The target is a PucR C-terminal helix-turn-helix domain-containing protein from Streptomyces.

Target sequence: MATQPLLLQSEPARSAPADRSAPVRPLLPGFVALAACAGPVAPTRSWAVLGVQAMGYTDHALTRVIGRFCGRGTMVRLNGGRGHVLAPAGDRQQALRLAHRMRTEFGDAVWISVTWRPYAELAGGVREAEDVLRVVCALGRQPGVHQLDDVAVELAVASNLEVSRRLAALIEPVVKRPELLRTLEALIAADGNRARAAADLIIHRSTIDYRLGRIEALTGHSPVRVRGLQTLCTALAAHALTRPRSASPSEA

Starting nanobody, numbered sequentially along the chain: QVQLVESGGGSVQAGGSLRLSCAASGTNGIIFGMGWFRQAPGKEREGVAALALRSGDTYYADSVKGRFTVSLDNAKNTVYLQMNSLKPEDTALYYCAAAQENSDDYLKPENYDYWGQGTQVTVSA

Modelled complex:
């Protein structure tokens, strides 16, 4: 009982003790102060802006974890195990430390996006953190801390439906051919090193060269050139976004 | 936030046609699906037609399959619902919705995050 009720305030708009200004309520609806992190609020120049998606957590559990390490002025907006955290932070490193601390407290059950923004840009920061989180999850990336730079290309593609659909179509002939798809994936995992990719696949160098030539013939892009491999990587990401869950065997 | 505005509703005789439009605007987030839903008075909102934006796949309720067509105009950020061979049973308030998560069922309202205010369709016998 006593360990639960004070982790999430439900009075964001009307909590007006004398002498205090509301923190971020006027700019960003739905954020509430955590009781464990409450205190006098003044306009803070800059903020950590985090997106959070926690597998298997209720909003109460998520709030409880955040409350164990939140700083003064921390605000949250949570719904269904997903949401945002706003916390004052004097610089980008402080924002990153908060994100990594949150990762440590949740373990491998959480995806976190993080950015750092001045007060005037908080709405844009929330949008950025949300977009990064949604792309990371849609691509099936590992739990952990993610930033815009980690998925900038993928996010740019995802934000443009025409380009995304064109790139997904570009790679479709390769995706339909499992040996070619595995070969391209192995090359990407080997950072473009053909010898390592061939070893990982347990195939001869001539076999991988033949398959890479087929990929180039089918797509018009060479996987052994930097620009070609970049295009193919991006196309695989765009294609991953097309998959309805019914096409994958019970994968969430 | 994504804002959705429907238009094109109205009254038509049975057997007639209407085309609904849904214009999407605002700060673009990552959107995976757009759908059309309807609600008759006293009934629950039900899925009518939807588009998986990333694949281009379309989905239809059995009651409208073959009569309704959903489509997207990327250049205008607009989703259309072409409704042909309308029946009095199609009378309802029609809503456009957008989903921020990929889904295995784009006809379920609970999978959608943004909603328009609705446009009335009335089909006279």

All structures and binding effects here are model predictions, and experiments might show something different.

We begin with S103Y and E110I in the binder's CDR3, and the variant ranks better. Ser103 only grazed the target's Pro244. Tyrosine reaches further, lying against target residues Ala247, Ser248 and Pro249 and hydrogen-bonding to Arg82, while position 110 makes no lasting contact before or after. The pose shifts, and the binder's Asn102 gains a backbone hydrogen bond with the target's Arg245. The ring plausibly helps, though it is not tested alone. This becomes our reference, the design against which new substitutions are compared.

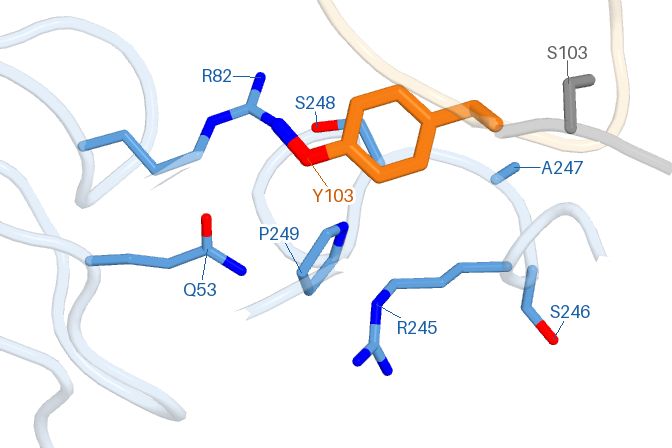
S103Y near target Arg82 and Ala247 to Pro249, with the old side chain gray, the new one orange and target residues blue. These views use one predicted model apiece and draw its polar contacts as dashes; the description keeps to bonds found in a majority of the models.

Next come L53Q in CDR2 and D104T in CDR3, which are strongly disfavored by the calculation. In the reference, Leu53 rests on the target's helical Leu161, and Asp104 follows the target loop from Pro244 to Ser246. The variant cannot be placed reliably, so there are no new contacts to read. Glutamine may be too polar a partner for Leu161.

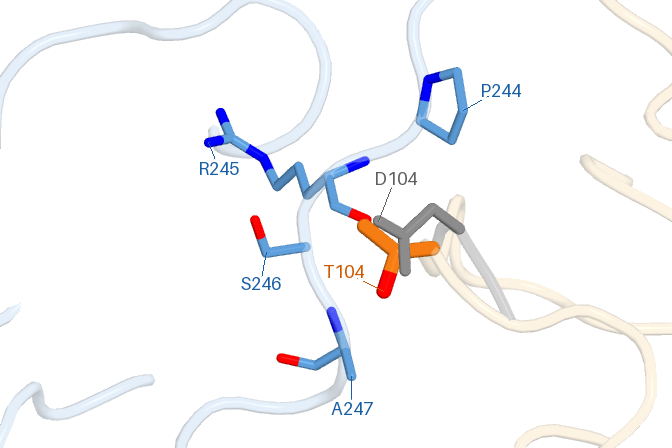
D104T overlaid on the reference pose, beside target Pro244 to Ala247.

With F32E in CDR1 and E101Q in CDR3, predicted affinity is far lower. Phe32 sits against the target's Ala138 and Leu241, and Glu101 forms salt bridges with its Arg82 and Arg134. This step puts a charge on a nonpolar patch and removes one from beside the arginines. Either could explain why no dependable pose emerges.

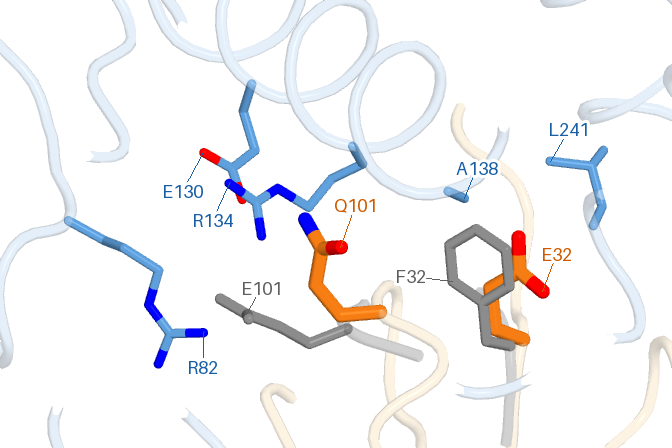
E101Q and F32E overlaid on the reference pose, near target Arg82, Arg134, Ala138 and Leu241.

The combination I30L, E101D and D104Y ranks far worse. Ile30, in CDR1, lies against the target's helices at Asp131, Leu155, Ala158 and Ser159. Leucine keeps its hydrophobic character and aspartate keeps the charge at 101, while tyrosine adds bulk at 104. Yet the binding mode becomes uncertain, and the old contacts do not tell us why.

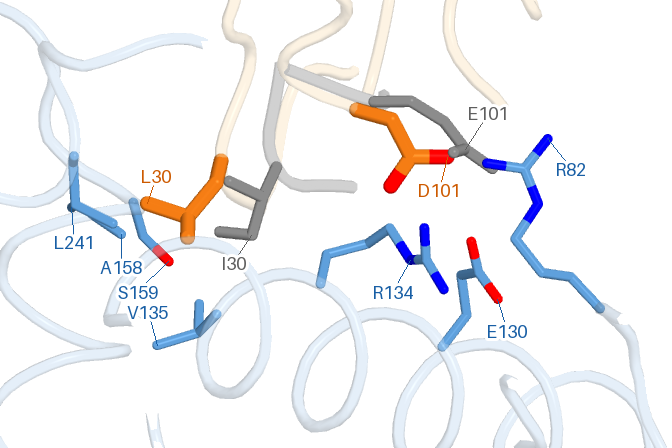
I30L and E101D overlaid on the reference pose, near target Arg82, Arg134, Val135 and Ala158.

Now take G29Y, Y103F and D104T, a variant that is inferior by the score. Tyr29 finds no stable partner. Phe103 lacks the hydroxyl that can bond to the target's Arg82, and it only brushes Pro244 and Ser246. Thr104 keeps just Pro244, and both it and the binder's Asn102 lose their backbone bonds to the target's Arg245. A looser hold on this loop is the likely cost.

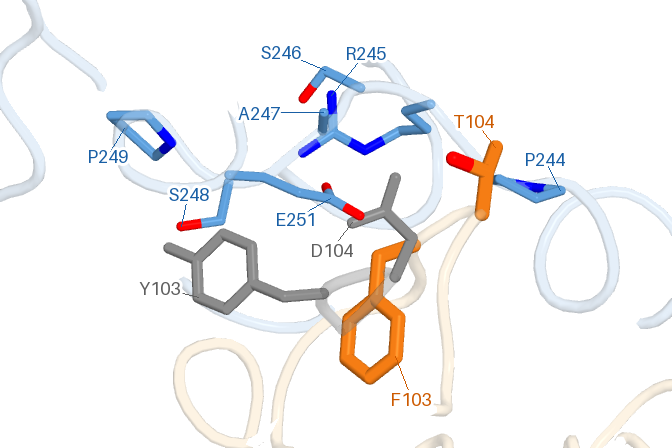
Y103F and D104T beside the target stretch from Pro244 to Pro249.

A variant carrying F32L, D104E and I110L is predicted to bind much more weakly. These look like mild substitutions, but the model finds no convincing placement. Leucine may cover the target's Ala138 and Leu241 less well than the ring did, or the longer glutamate may disturb the pairing with its Arg245.

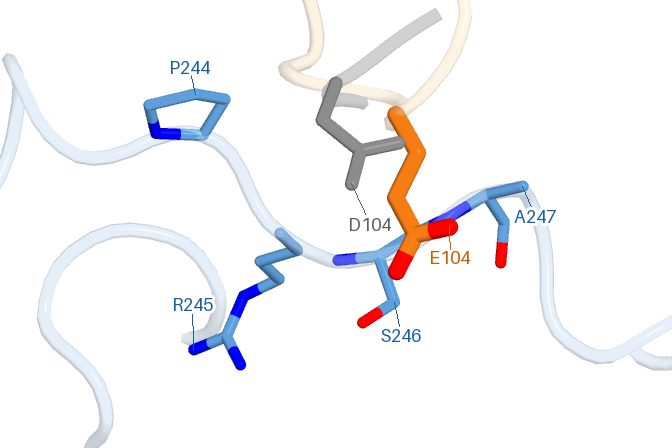
D104E overlaid on the reference pose, next to target Pro244, Arg245 and Ser246.

The calculation heavily disfavors F32R with N102V, and leaves the pose unresolved. In the reference, the binder's Asn102 hydrogen-bonds to the backbone of target Leu241 and Arg243, something a valine side chain cannot do. Arginine at 32, meanwhile, brings a charge to the nonpolar site that phenylalanine occupied.

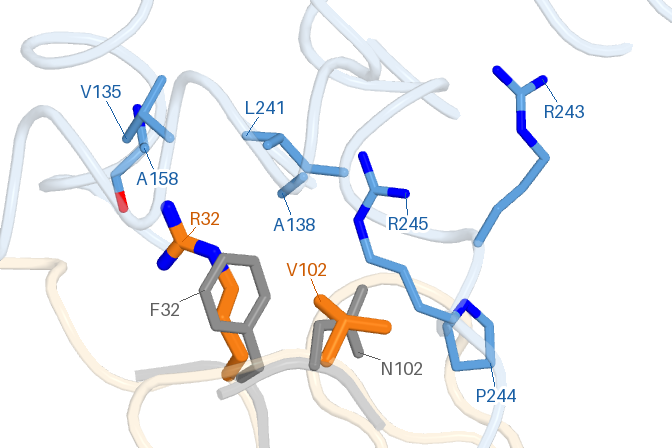
N102V and F32R overlaid on the reference pose, near target Ala138, Leu241 and Arg243.

For I30L together with R54Y, predicted affinity is higher. Leu30 keeps the target's Leu155 and Ala158, trading Asp131 and Ser159 for Arg134 and Val135. In CDR2, Tyr54 preserves the arginine's hydrogen bond to the backbone of target Ala158 and its contacts with Leu161, Leu241 and Thr242, and now touches Ser164 without bonding to it. A neutral ring with a hydroxyl may suit this largely nonpolar site better than a charge does. The binder's Asp104 also gains a backbone bond with target Ser246, although Phe32 loses Leu241. Both substitutions enter the reference, with the credit undivided.

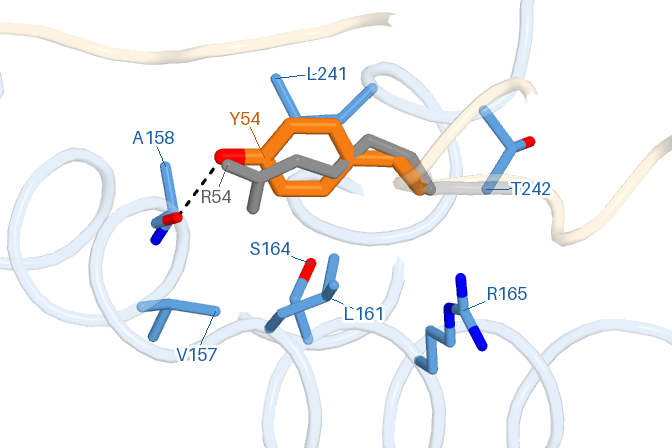
R54Y among target Ala158, Leu161, Ser164, Leu241 and Thr242.

We then try L51Y, E101D and D104Y, and the result is far inferior by the score. Leu51, in CDR2, hardly reaches the target's Arg165. Asp104 now sits near the target's Glu251, so removing its charge seems chemically reasonable. Still, no reliable complex appears. Tyrosine at 51 might crowd the binder's own loop, but the contacts cannot settle that.

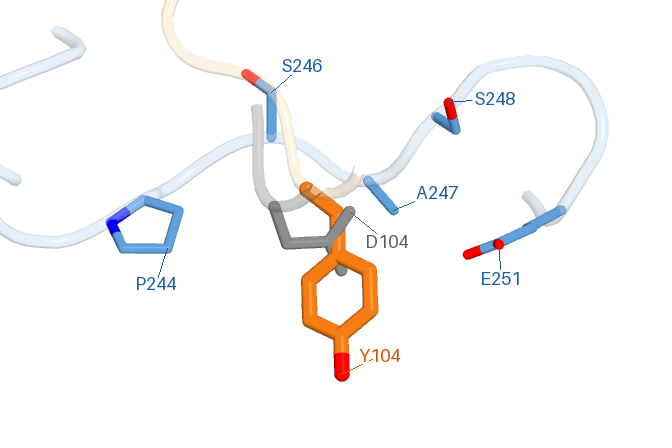
D104Y overlaid on the reference pose, near target Pro244, Ser246 and Glu251.

With F32L, L53Y and Y54F, the design ranks far worse and has no trustworthy pose. Phenylalanine at 54 gives up the hydroxyl that can reach the backbone of target Ala158. At the same time, the side chain facing the target's Leu161 grows and the one facing Ala138 shrinks, so several causes are possible.

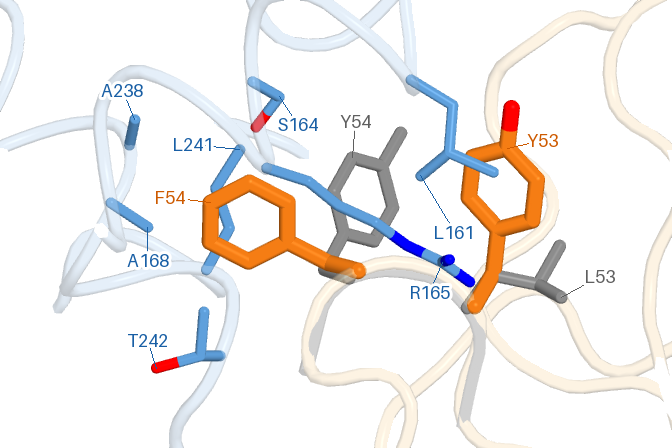
Y54F and L53Y overlaid on the reference pose, near target Leu161, Arg165 and Leu241.

The next step combines N28G, E101D and D104Y, and this variant is predicted to bind more tightly. Gly28, in CDR1, gives up most of the contact with the target's Arg127. Asp101 loses a hydrogen bond to target Ser246 but keeps the salt bridges to Arg82 and Arg134. Tyr104 retains the backbone bond to Ser246, lies along Pro244 to Ser246, and removes the like-charge pairing with Glu251.

Notice that E101D and D104Y appeared together in two much lower-ranked variants, so their effect evidently depends on the surrounding sequence. Perhaps glycine lets CDR1 relax, or perhaps Leu30 without Tyr54, and later Tyr51, were the obstacles. All three substitutions are carried into the reference.

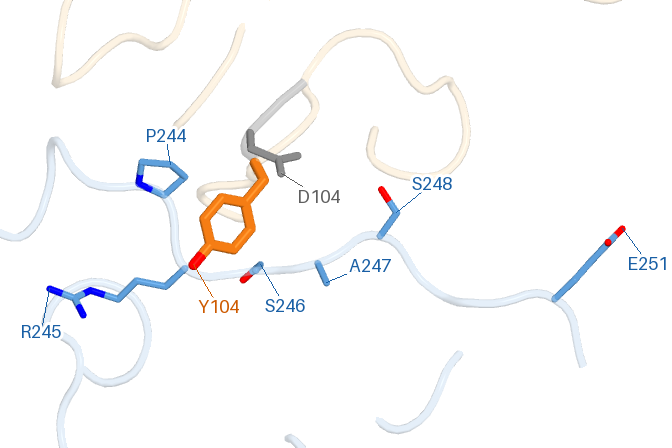
D104Y alongside target Pro244, Arg245, Ser246 and Glu251.

Pairing D101G with Y104D lowers predicted affinity. Glycine loses the salt bridges to the target's Arg82 and Arg134, and Asp104 retains only Pro244, without the backbone bond to Ser246. Both losses probably matter, although the complex still forms in the model.

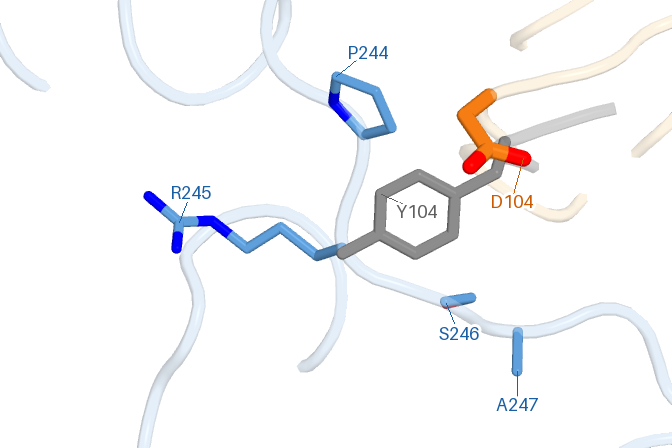
Y104D beside target Pro244 to Ala247.

L53W with Y103H is strongly disfavored by the calculation. The pose moves, and neither new residue holds on to the target, whereas Leu53 met Leu161 and Tyr103 covered Ser246 to Ser248. The binder's Asn102 also loses its backbone bonds to target Arg245 and Ser246. Tryptophan may be too large for its site, or histidine a poorer cover for the loop.

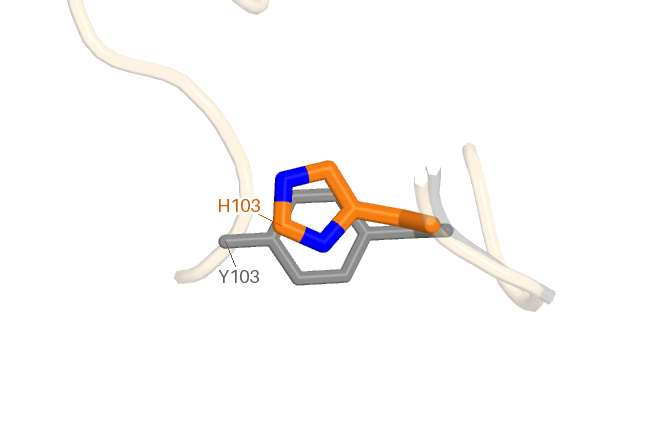
Y103H with the old binder overlaid on the new pose, where no target residue is close enough to draw.

Y54T, N102S and I110T together give a far lower predicted affinity, with no well-defined complex. Threonine is probably too short to span the target surface from Ala158 to Thr242 as Tyr54 does, and serine may not reach the backbone groups that Asn102 binds. Ile110, which by now rests on the target's Pro249, also becomes smaller and more polar.

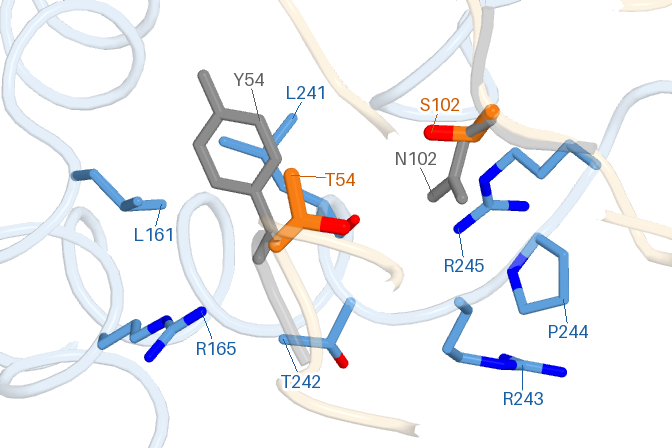
Y54T and N102S overlaid on the reference pose, near target Leu161 and Leu241 to Arg245.

Consider F32S, I110F and N111P, which rank far worse and leave the placement in doubt. Serine removes the ring from the target's Ala138, and phenylalanine changes the shape facing its Pro249. Proline cannot supply the side-chain hydrogen bonding available to Asn111, which bonds to target Ser248, and it may also constrain CDR3.

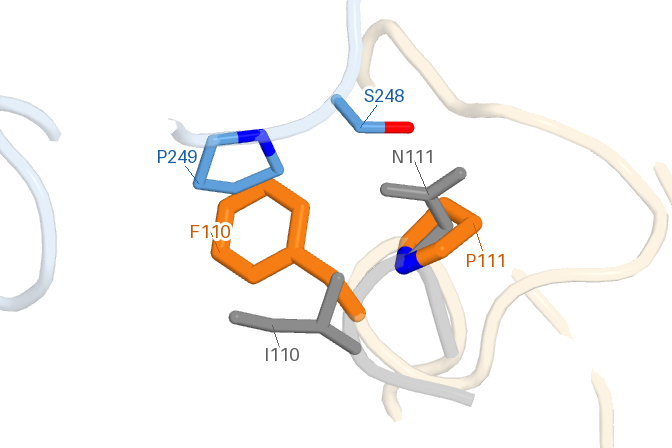
N111P and I110F overlaid on the reference pose, beside target Ser248 and Pro249.

The variant with L53Y and N102S is predicted to bind far more weakly. In its shifted pose, neither residue keeps a steady contact, so the hold on the target's Leu161 and the bonds to its Leu241 and Arg243 are gone. The binder's Asp101 also loses its salt bridge to target Arg134. The effect reaches well beyond the substituted positions, suggesting that at least one of them helps set the pose.

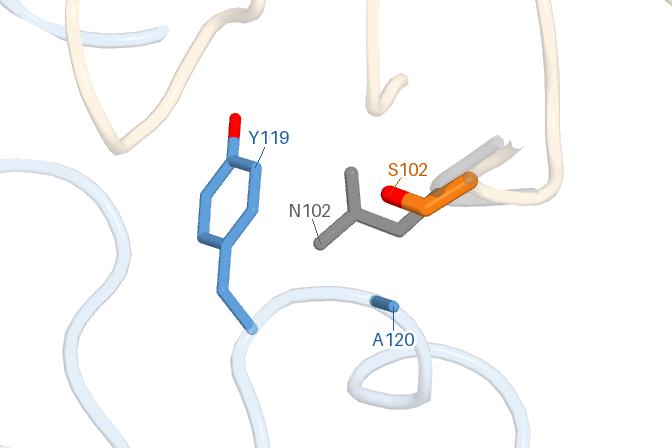
N102S with the old binder overlaid on the new pose, near target Tyr119 and Ala120.

The best design overall is therefore the reference carrying N28G, I30L, R54Y, E101D, S103Y, D104Y and E110I. It ranks far better than the start, and its interface is predicted with confidence.

Final sequence: QVQLVESGGGSVQAGGSLRLSCAASGTGGLIFGMGWFRQAPGKEREGVAALALYSGDTYYADSVKGRFTVSLDNAKNTVYLQMNSLKPEDTALYYCAAAQDNYYDYLKPINYDYWGQGTQVTVSA

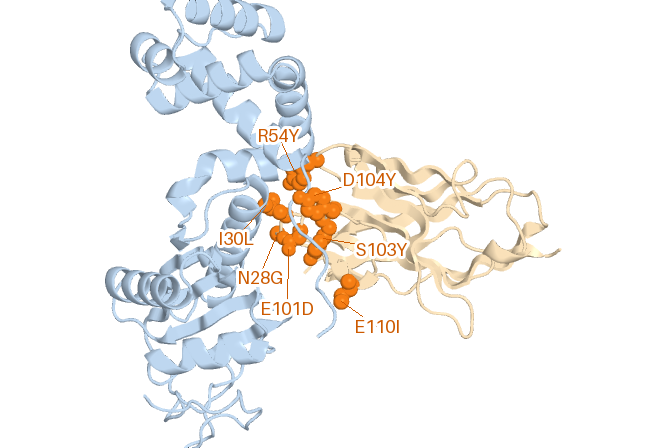
The whole final complex, with the target pale blue, the binder pale orange and side chains that differ from the start as orange spheres.

So what does this target want? On its helices, the predictions favor nonpolar side chains of the right size: the binder's Leu30 against Val135, Leu155 and Ala158, Phe32 against Ala138, and Leu53 against Leu161. At 54 they favor tyrosine, which lies between target Leu161 and Leu241 while bonding to the backbone of Ala158.

In CDR3, they favor an acid at 101 for the target's Arg82 and Arg134, and asparagine at 102 for the backbone of its Leu241 and Arg243. The binder's Tyr103, Tyr104, Ile110 and Asn111 then cover the target loop from Pro244 to Pro249, supported by backbone hydrogen bonds from positions 102 and 104.

The predictions argue against replacing the binder's Phe32, Leu53 or Asn102, removing the charge at 101, or giving up the tyrosines at 54 and 103. Because every step changes several residues, these preferences are inferences, and each is best judged in the context of the whole sequence.